The starting design is a 120-residue nanobody modelled against a bacterial S-adenosylmethionine decarboxylase proenzyme, lying across several of the target's strands and a helical segment. Every structure and binding effect described here is computed, and none is measured.

Target sequence: MSNGRHLILDLYECDQAILDNYEELERLLEVALNMAGANILRIFGEKFQPQGVTLLALLAESHASIHSWPELGYAAIDLYTCGDTTNTHKAAEFLKTKLKSKRSEEKELVRSTTPQ

Starting nanobody: QVQLQESGGGLVQAGGSLRLSCAASGSISSNNIRGWYRQAPGKQRELVAAIFSDGKTIYANSVKGRFTISRDNAANTVYLQMNSLKPEDTAVYYCNVLDQIGHRTRESYWGQGTQVTVSS

A model of the two together, with the target as the first chain:
Amino acid sequence: MSNGRHLILDLYECDQAILDNYEELERLLEVALNMAGANILRIFGEKFQPQGVTLLALLAESHASIHSWPELGYAAIDLYTCGDTTNTHKAAEFLKTKLKSKRSEEKELVRSTTPQ
Amino acid sequence: QVQLQESGGGLVQAGGSLRLSCAASGSISSNNIRGWYRQAPGKQRELVAAIFSDGKTIYANSVKGRFTISRDNAANTVYLQMNSLKPEDTAVYYCNVLDQIGHRTRESYWGQGTQVTVSS
């Protein structure tokens, strides 16, 4: 399939403890990416002091990421999945729910392998 | 080494307005996030509003549409304009600076707080 879906999420008013929990965020990202039909090769991350988590997922054909600011209840998420998979929206809703986000902003870009 | 001084608190009638200011002194990187938090008696401190160095803002849902955060980088000062105040807004308001390195907080600084009291 020539199109990928690049979903850019800003999640607000999230649960601060979840946003500062490396293991939980890694688990949630893995579940979300499986829901999106992604082939996960590797997930890397770092837990920072005083707070915050960064996760990067290397996928067979693309990537995903989470940057969290627990002190603000804010997460910046990038879900880029490739091909004809239509479940990226479901993965985003899963993350919004599990992070307990009360407000979010979302942009979706369709990426084509056919140059214009 | 970073010091924060809040001002502008006080007593105001419901429906009224106040403007809080927080002047910072000391060395803060250009990549920083300024915030206002509040704490009512018996409650946990909660985020009210934050503003990023590029102007992006975050508001608690309870204050959205009534409060406005802004910053004056030349004066190293952040403001909170509070309109349509309610008794529920009564709290000690704290200024906060999150000094950033890349996409993470390096240091967090807090002011001593200023009391806002909204009478019915």

Residues are numbered sequentially along each chain, not by an antibody scheme. In the binder's CDR2, F52 and I58 cover a patch formed by target Y12, L72 and Y74, while K56 makes a salt bridge to target D10. Binder I33 and L47 also lean on target L72. CDR3 runs along target F48, P50, H67, W69 and E71. Each step modifies the incumbent, the best design so far.

## Step 1: L98N + R106Q

In CDR3, binder L98 rests against target E71 and L72, while binder R106 only grazes target Q49 and P50. Is L98N + R106Q predicted to bind worse than the starting design?

Yes, worse. N98 hydrogen-bonds to target E71 but gives up the leucine's packing, and Q106 stays peripheral. The lost nonpolar contact may matter, though either substitution could be responsible.

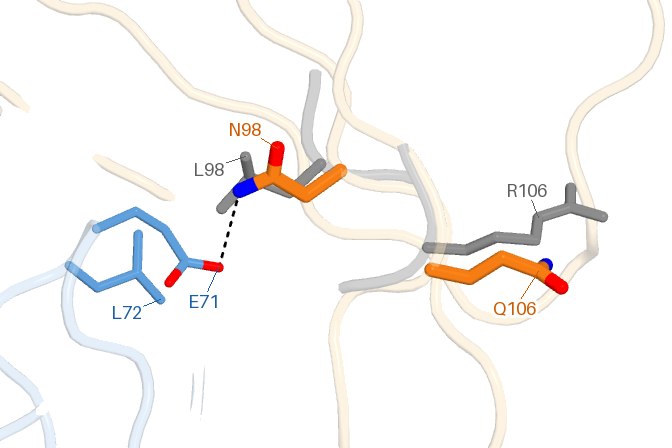
L98N + R106Q near target E71 and L72, with old side chains in gray, new ones in orange and target residues in blue. Only one of the repeated predictions is pictured each time, with dashes for its possible hydrogen bonds; the text follows the consensus of the predictions, so the two can differ.

## Step 2: I58V + R106K

Binder I58, in CDR2, sits against target Y12 and Y74, and binder R106 is at the edge of the interface. Is I58V + R106K a stronger predicted binder than the incumbent?

No, far weaker. The nanobody can no longer be placed reliably on the target. Both changes look conservative, since valine removes one carbon and lysine keeps the charge, and their effects cannot be separated.

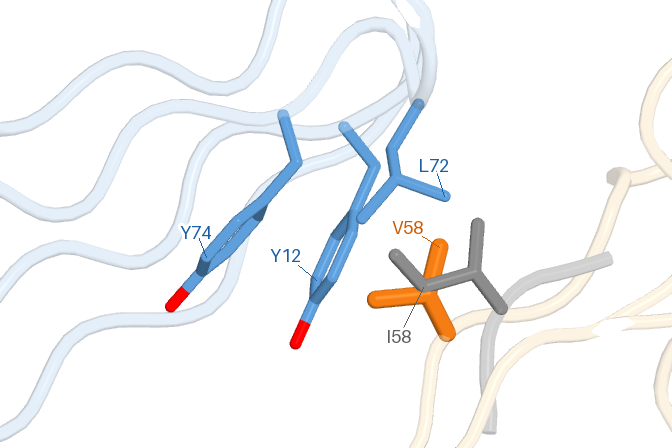
I58V beside target Y12, L72 and Y74.

## Step 3: H103I + R104L

In CDR3, binder H103 contacts target H67 and W69, and binder R104 lies against target F48. Does H103I + R104L help predicted binding, hurt it, or make no difference?

It helps, and both substitutions carry forward. I103 only brushes target F48, but L104 nestles against target E46 and F48 and forms a backbone-to-backbone hydrogen bond with target Q49.

Other contacts shift too. Binder F52 gains target W69, binder R106 settles onto target F48, and binder K64 forms a salt bridge with target E105. Binder L98 leaves target L72, and binder Q100 and T105 lose their hydrogen bonds to the target. The more hydrophobic pair may seat the loop better on this aromatic surface, but neither substitution can take the credit alone.

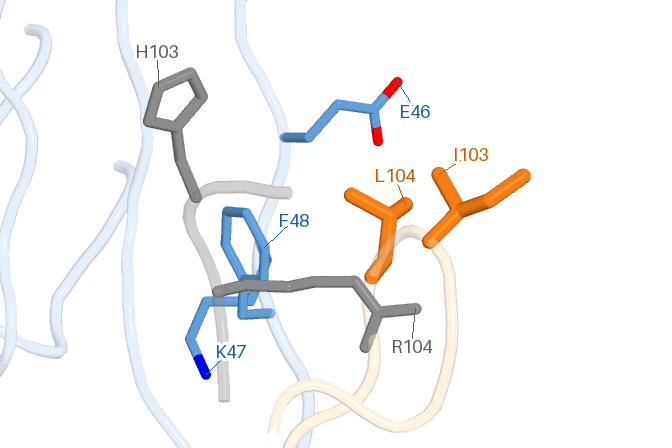
H103I + R104L near target E46, K47 and F48, with the old binder laid onto the new pose.

## Step 4: R106H

Binder R106 now lies against target F48 and W69 and hydrogen-bonds to the backbone of target Q49 and Q51. Is R106H expected to impair binding?

Yes, severely. Histidine keeps the F48 contact and the Q49 bond but loses W69 and Q51, and binder N61 loses its backbone hydrogen bond to target E13. Histidine probably lacks the reach to serve all of arginine's partners.

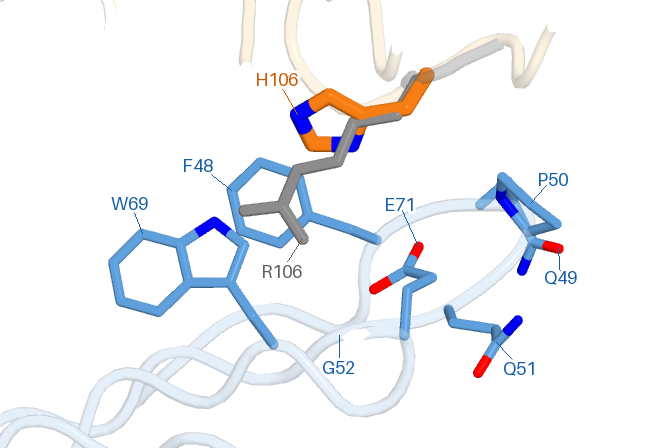
R106H among target F48, Q49, Q51, W69 and E71.

## Step 5: I58F

Binder I58 meets the rings of target Y12 and Y74 with a branched aliphatic side chain. Is the I58F variant computed to bind worse than the incumbent?

Yes, far worse. No dependable binding arrangement emerges. Phenylalanine is also hydrophobic, so the likely problem is shape: its large, flat ring may not fit where isoleucine does.

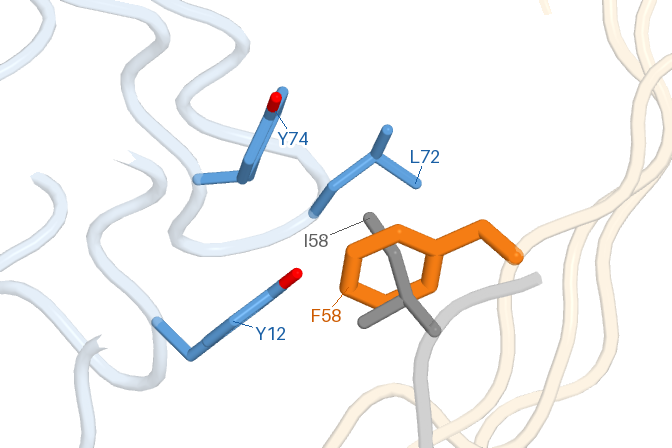
I58F beside target Y12, L72 and Y74.

## Step 6: Q100V

Binder Q100, in CDR3, now makes only a glancing contact with target F48. Does Q100V make a stronger predicted binder?

No, a much weaker one. Valine finds no lasting partner on the target. Binder F52 loses target W69 and binder K64 loses its salt bridge, although binder K56 and R106 gain hydrogen bonds to target Y74 and the target S68 backbone, respectively. Local contacts do not explain so large a drop; a beta-branched residue may alter the loop's shape.

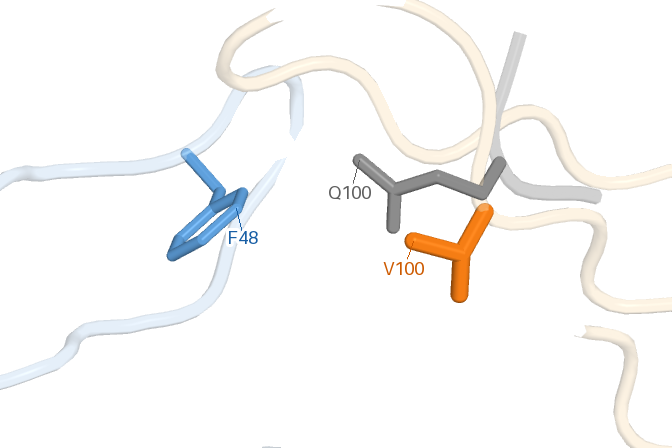
Q100V near target F48.

## Step 7: I58L + R106A

Binder I58 touches target Y12 and Y74, while binder R106 spans target F48, Q49, Q51 and W69. Is I58L + R106A predicted to be helpful, harmful or neutral?

Very harmful, and the modelled complex is too uncertain to read. Alanine removes most of the arginine side chain, and leucine moves the branch point at position 58. Either could spoil the fit.

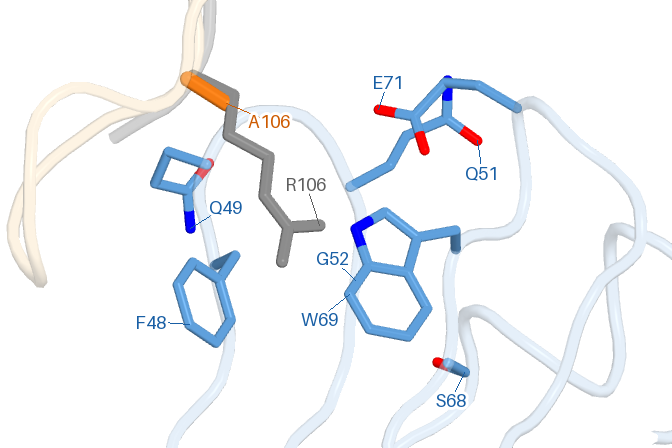
R106A near target F48, Q49, Q51 and W69, with the variant laid onto the earlier design's pose.

## Step 8: R106T

The long side chain of binder R106 reaches both target F48 and W69. Does R106T, which puts a short polar residue there, impair modelled binding?

Yes, greatly. The nanobody adopts a different pose, with T106 touching only target W69. Threonine is probably too short to bridge the two aromatic residues.

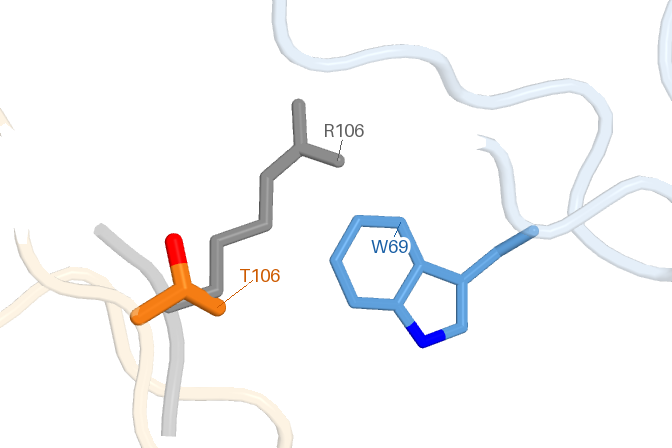
R106T beside target W69, with the old binder laid onto the new pose.

## Step 9: Y59F + L98H

Binder Y59, in CDR2, hydrogen-bonds through its backbone to target R103, and binder L98 rests on target E71. Is Y59F + L98H expected to bind worse than the incumbent?

Yes, worse. Both positions keep those contacts. Binder R106 trades its packing against target W69 for a salt bridge to target E71, and binder K64 comes to touch target R103. The loss at W69 may contribute, but this step alone cannot tell the substitutions apart.

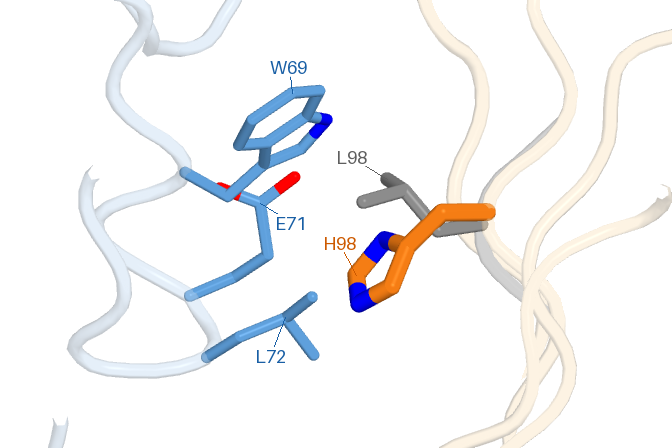
L98H near target W69, E71 and L72.

## Step 10: R106Q

Binder R106 combines packing against target F48 and W69 with hydrogen bonds to target Q49 and Q51. Is R106Q, on its own, a stronger predicted binder than the incumbent?

No, weaker. The pose changes, and Q106 retains only target W69. The penalty is smaller than with histidine or threonine, perhaps because a flexible polar chain is a closer imitation of arginine.

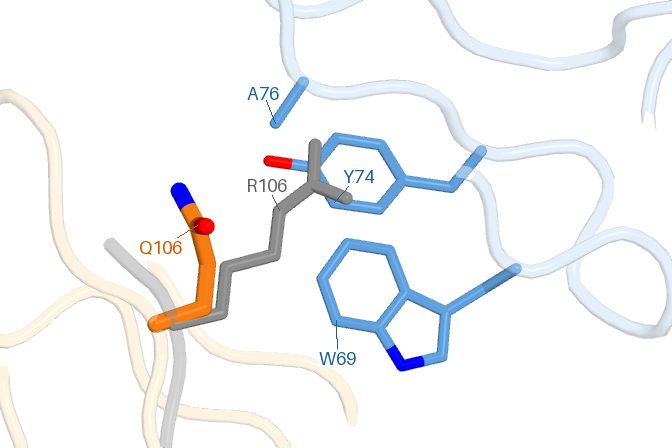
R106Q near target W69, Y74 and A76, with the old binder laid onto the new pose.

## Step 11: L104Y

Binder L104 sits against target E46 and F48, with its backbone bonded to target Q49. Does L104Y help, hurt or leave predicted binding unchanged?

It hurts. Tyrosine keeps E46 and the backbone bond but loses F48, and binder R106 slips off target W69. The bulkier ring seems less able than leucine to tuck in beside the target's phenylalanine.

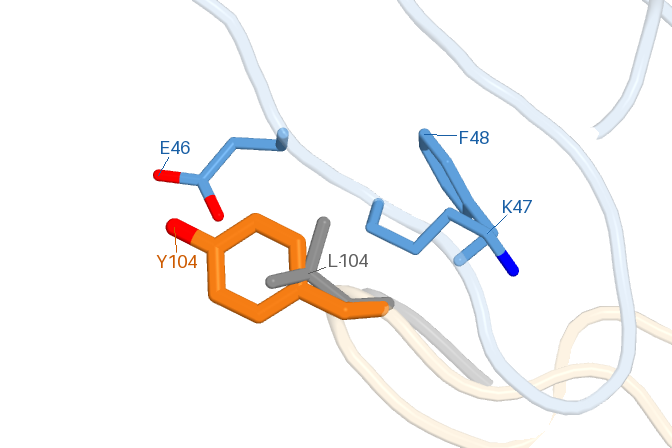
L104Y beside target E46, K47 and F48.

## Step 12: Y59F

Binder Y59 engages target R103 through its main chain. Does Y59F, which removes just the ring's hydroxyl, impair computed binding?

No, it stays about the same, and the incumbent keeps Y59. The backbone bond survives, so the hydroxyl appears dispensable. This also points to L98H as the likely cause of the drop in step 9.

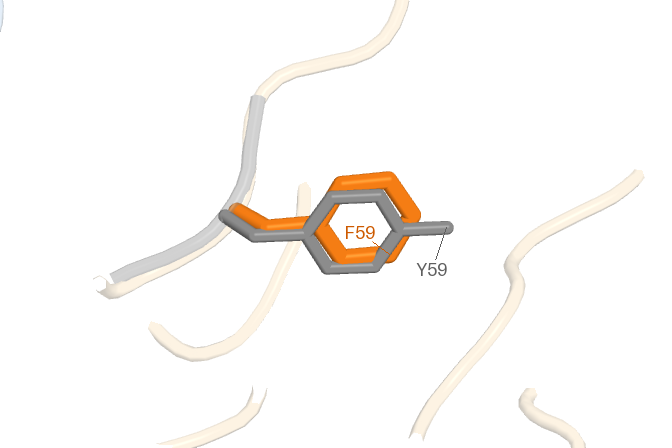
Y59F, with no target residue close enough to be drawn.

## Step 13: Y59N + L98P

Binder Y59 supplies that same bond to target R103, and binder L98 contacts target E71. Is Y59N + L98P predicted to bind worse than the incumbent?

Yes, far worse, with no trustworthy placement on the target. Proline restricts the backbone and could distort the base of CDR3, while asparagine removes a ring that may support CDR2. Their shares of the damage are unknown.

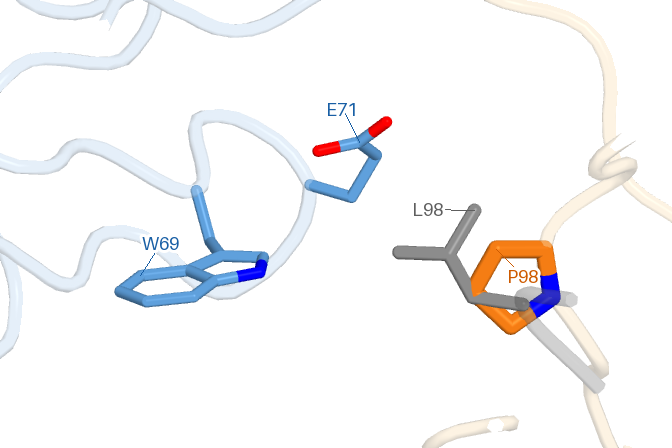
L98P near target W69 and E71, with the variant laid onto the earlier design's pose.

## Step 14: F52K + Q100F

Binder F52, in CDR2, presses against target W69, L72 and Y74, while binder Q100 skims target F48. Is F52K + Q100F expected to bind more strongly?

No, much more weakly, and the contacts cannot be assigned with confidence. Placing a charged lysine in a hydrophobic cluster is plausibly costly, though Q100F may also contribute.

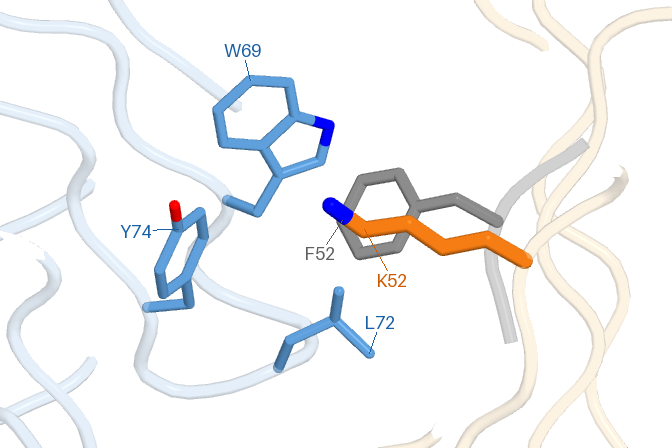
F52K beside target W69, L72 and Y74.

## Step 15: L104H

Binder L104 offers a nonpolar surface to target E46 and F48. In the predictions, is L104H a gain, a loss or neither?

A large loss. Histidine stays against E46, adds a hydrogen bond to it and keeps the backbone bond to target Q49, but loses F48. Binder N61 and K64 lose their links to target E13 and E105, while binder R106 gains a bond to the target S68 backbone. As with tyrosine, giving up F48 seems costly, and the new hydrogen bonds do not compensate.

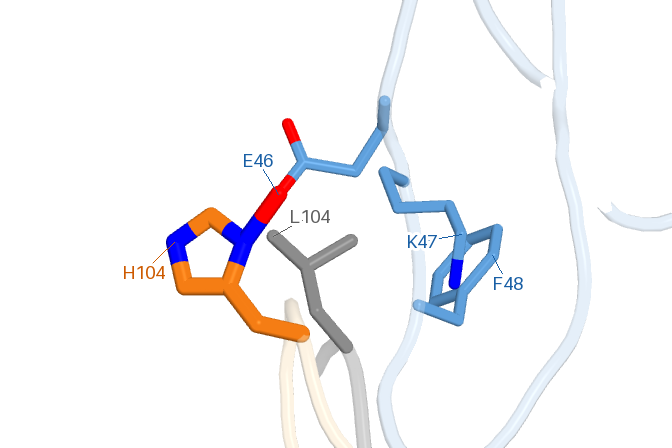
L104H beside target E46, K47 and F48.

## Step 16: R106Y

Binder R106 touches the rings of target F48 and W69 and the nearby target backbone. Is R106Y predicted to impair binding?

Yes, sharply. The variant has no well-defined position on the target. Tyrosine is large, but its rigid, neutral ring probably cannot reproduce arginine's flexible reach and hydrogen bonding.

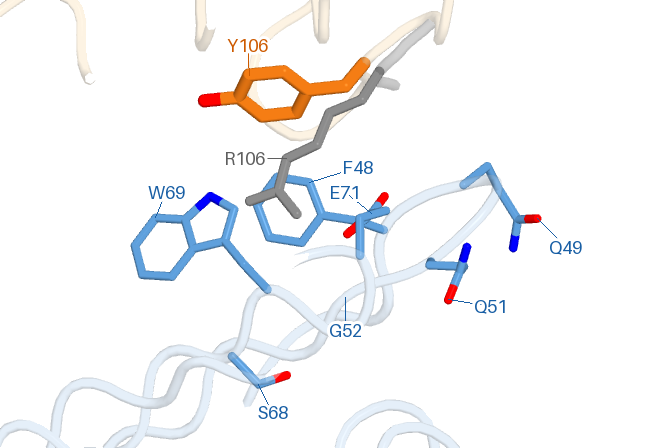
R106Y near target F48, Q49, Q51 and W69, with the variant laid onto the earlier design's pose.

## Step 17: F52V

The ring of binder F52 spans target W69, L72 and Y74. Is F52V a stronger computed binder than the incumbent?

No, far weaker, and its docking is unresolved. Valine is nonpolar but much smaller, which suggests that this position needs breadth as well as hydrophobicity.

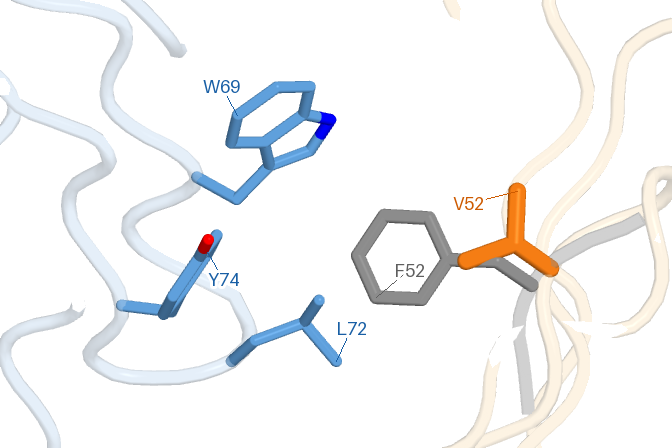
F52V beside target W69, L72 and Y74.

## Step 18: I103R

Binder I103, in CDR3, has only a light contact with target F48. Does I103R help predicted binding, hurt it, or do neither?

It helps, and the variant becomes the incumbent. The new arginine merely grazes target E46 and F48, and binder K64 loses its salt bridge to target E105, so the contacts do not explain the gain. Arginine may suit a largely exposed position better, or be drawn to the negative charge of E46 from a distance.

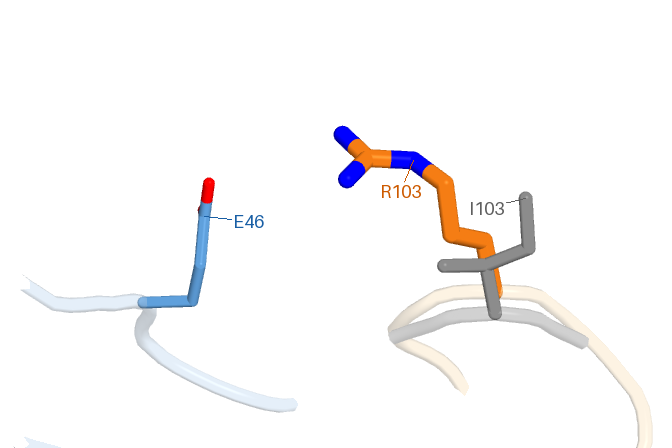
I103R near target E46.

## What this target wants

The best design carries H103R + R104L relative to the start. Its predicted binding is far better, although the modelled interface is only moderately certain.

Final nanobody: QVQLQESGGGLVQAGGSLRLSCAASGSISSNNIRGWYRQAPGKQRELVAAIFSDGKTIYANSVKGRFTISRDNAANTVYLQMNSLKPEDTAVYYCNVLDQIGRLTRESYWGQGTQVTVSS

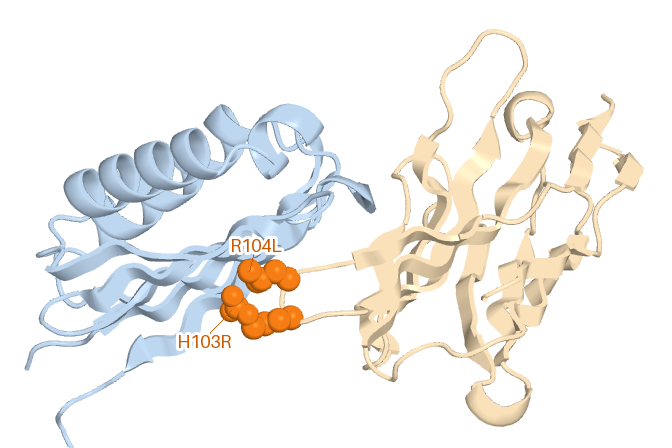
The whole final complex, with the target in pale blue, the binder in pale orange and the side chains that differ from the start as orange spheres.

The predictions favor a binder that covers two neighboring patches. On target Y12, W69, L72 and Y74, they favor a broad aromatic ring at binder position 52 and isoleucine at 58, although only phenylalanine is tested alone as a replacement there. Binder I33, L47 and A50 add packing, and binder Y37, K56, Y59 and N61 add polar contacts. The Y59 hydroxyl appears optional.

Around target F48, they favor a compact hydrophobic leucine at binder position 104 and the long, charged arginine at 106, both bonded through the backbone to target Q49. Binder position 103 does better with arginine than isoleucine, and binder L98 and Q100 are best retained despite their limited contacts.

The changes to avoid, by these predictions, are shrinking binder F52, putting a ring at 58 or 104, placing valine at 100, and replacing R106, where every alternative tried falls short of arginine.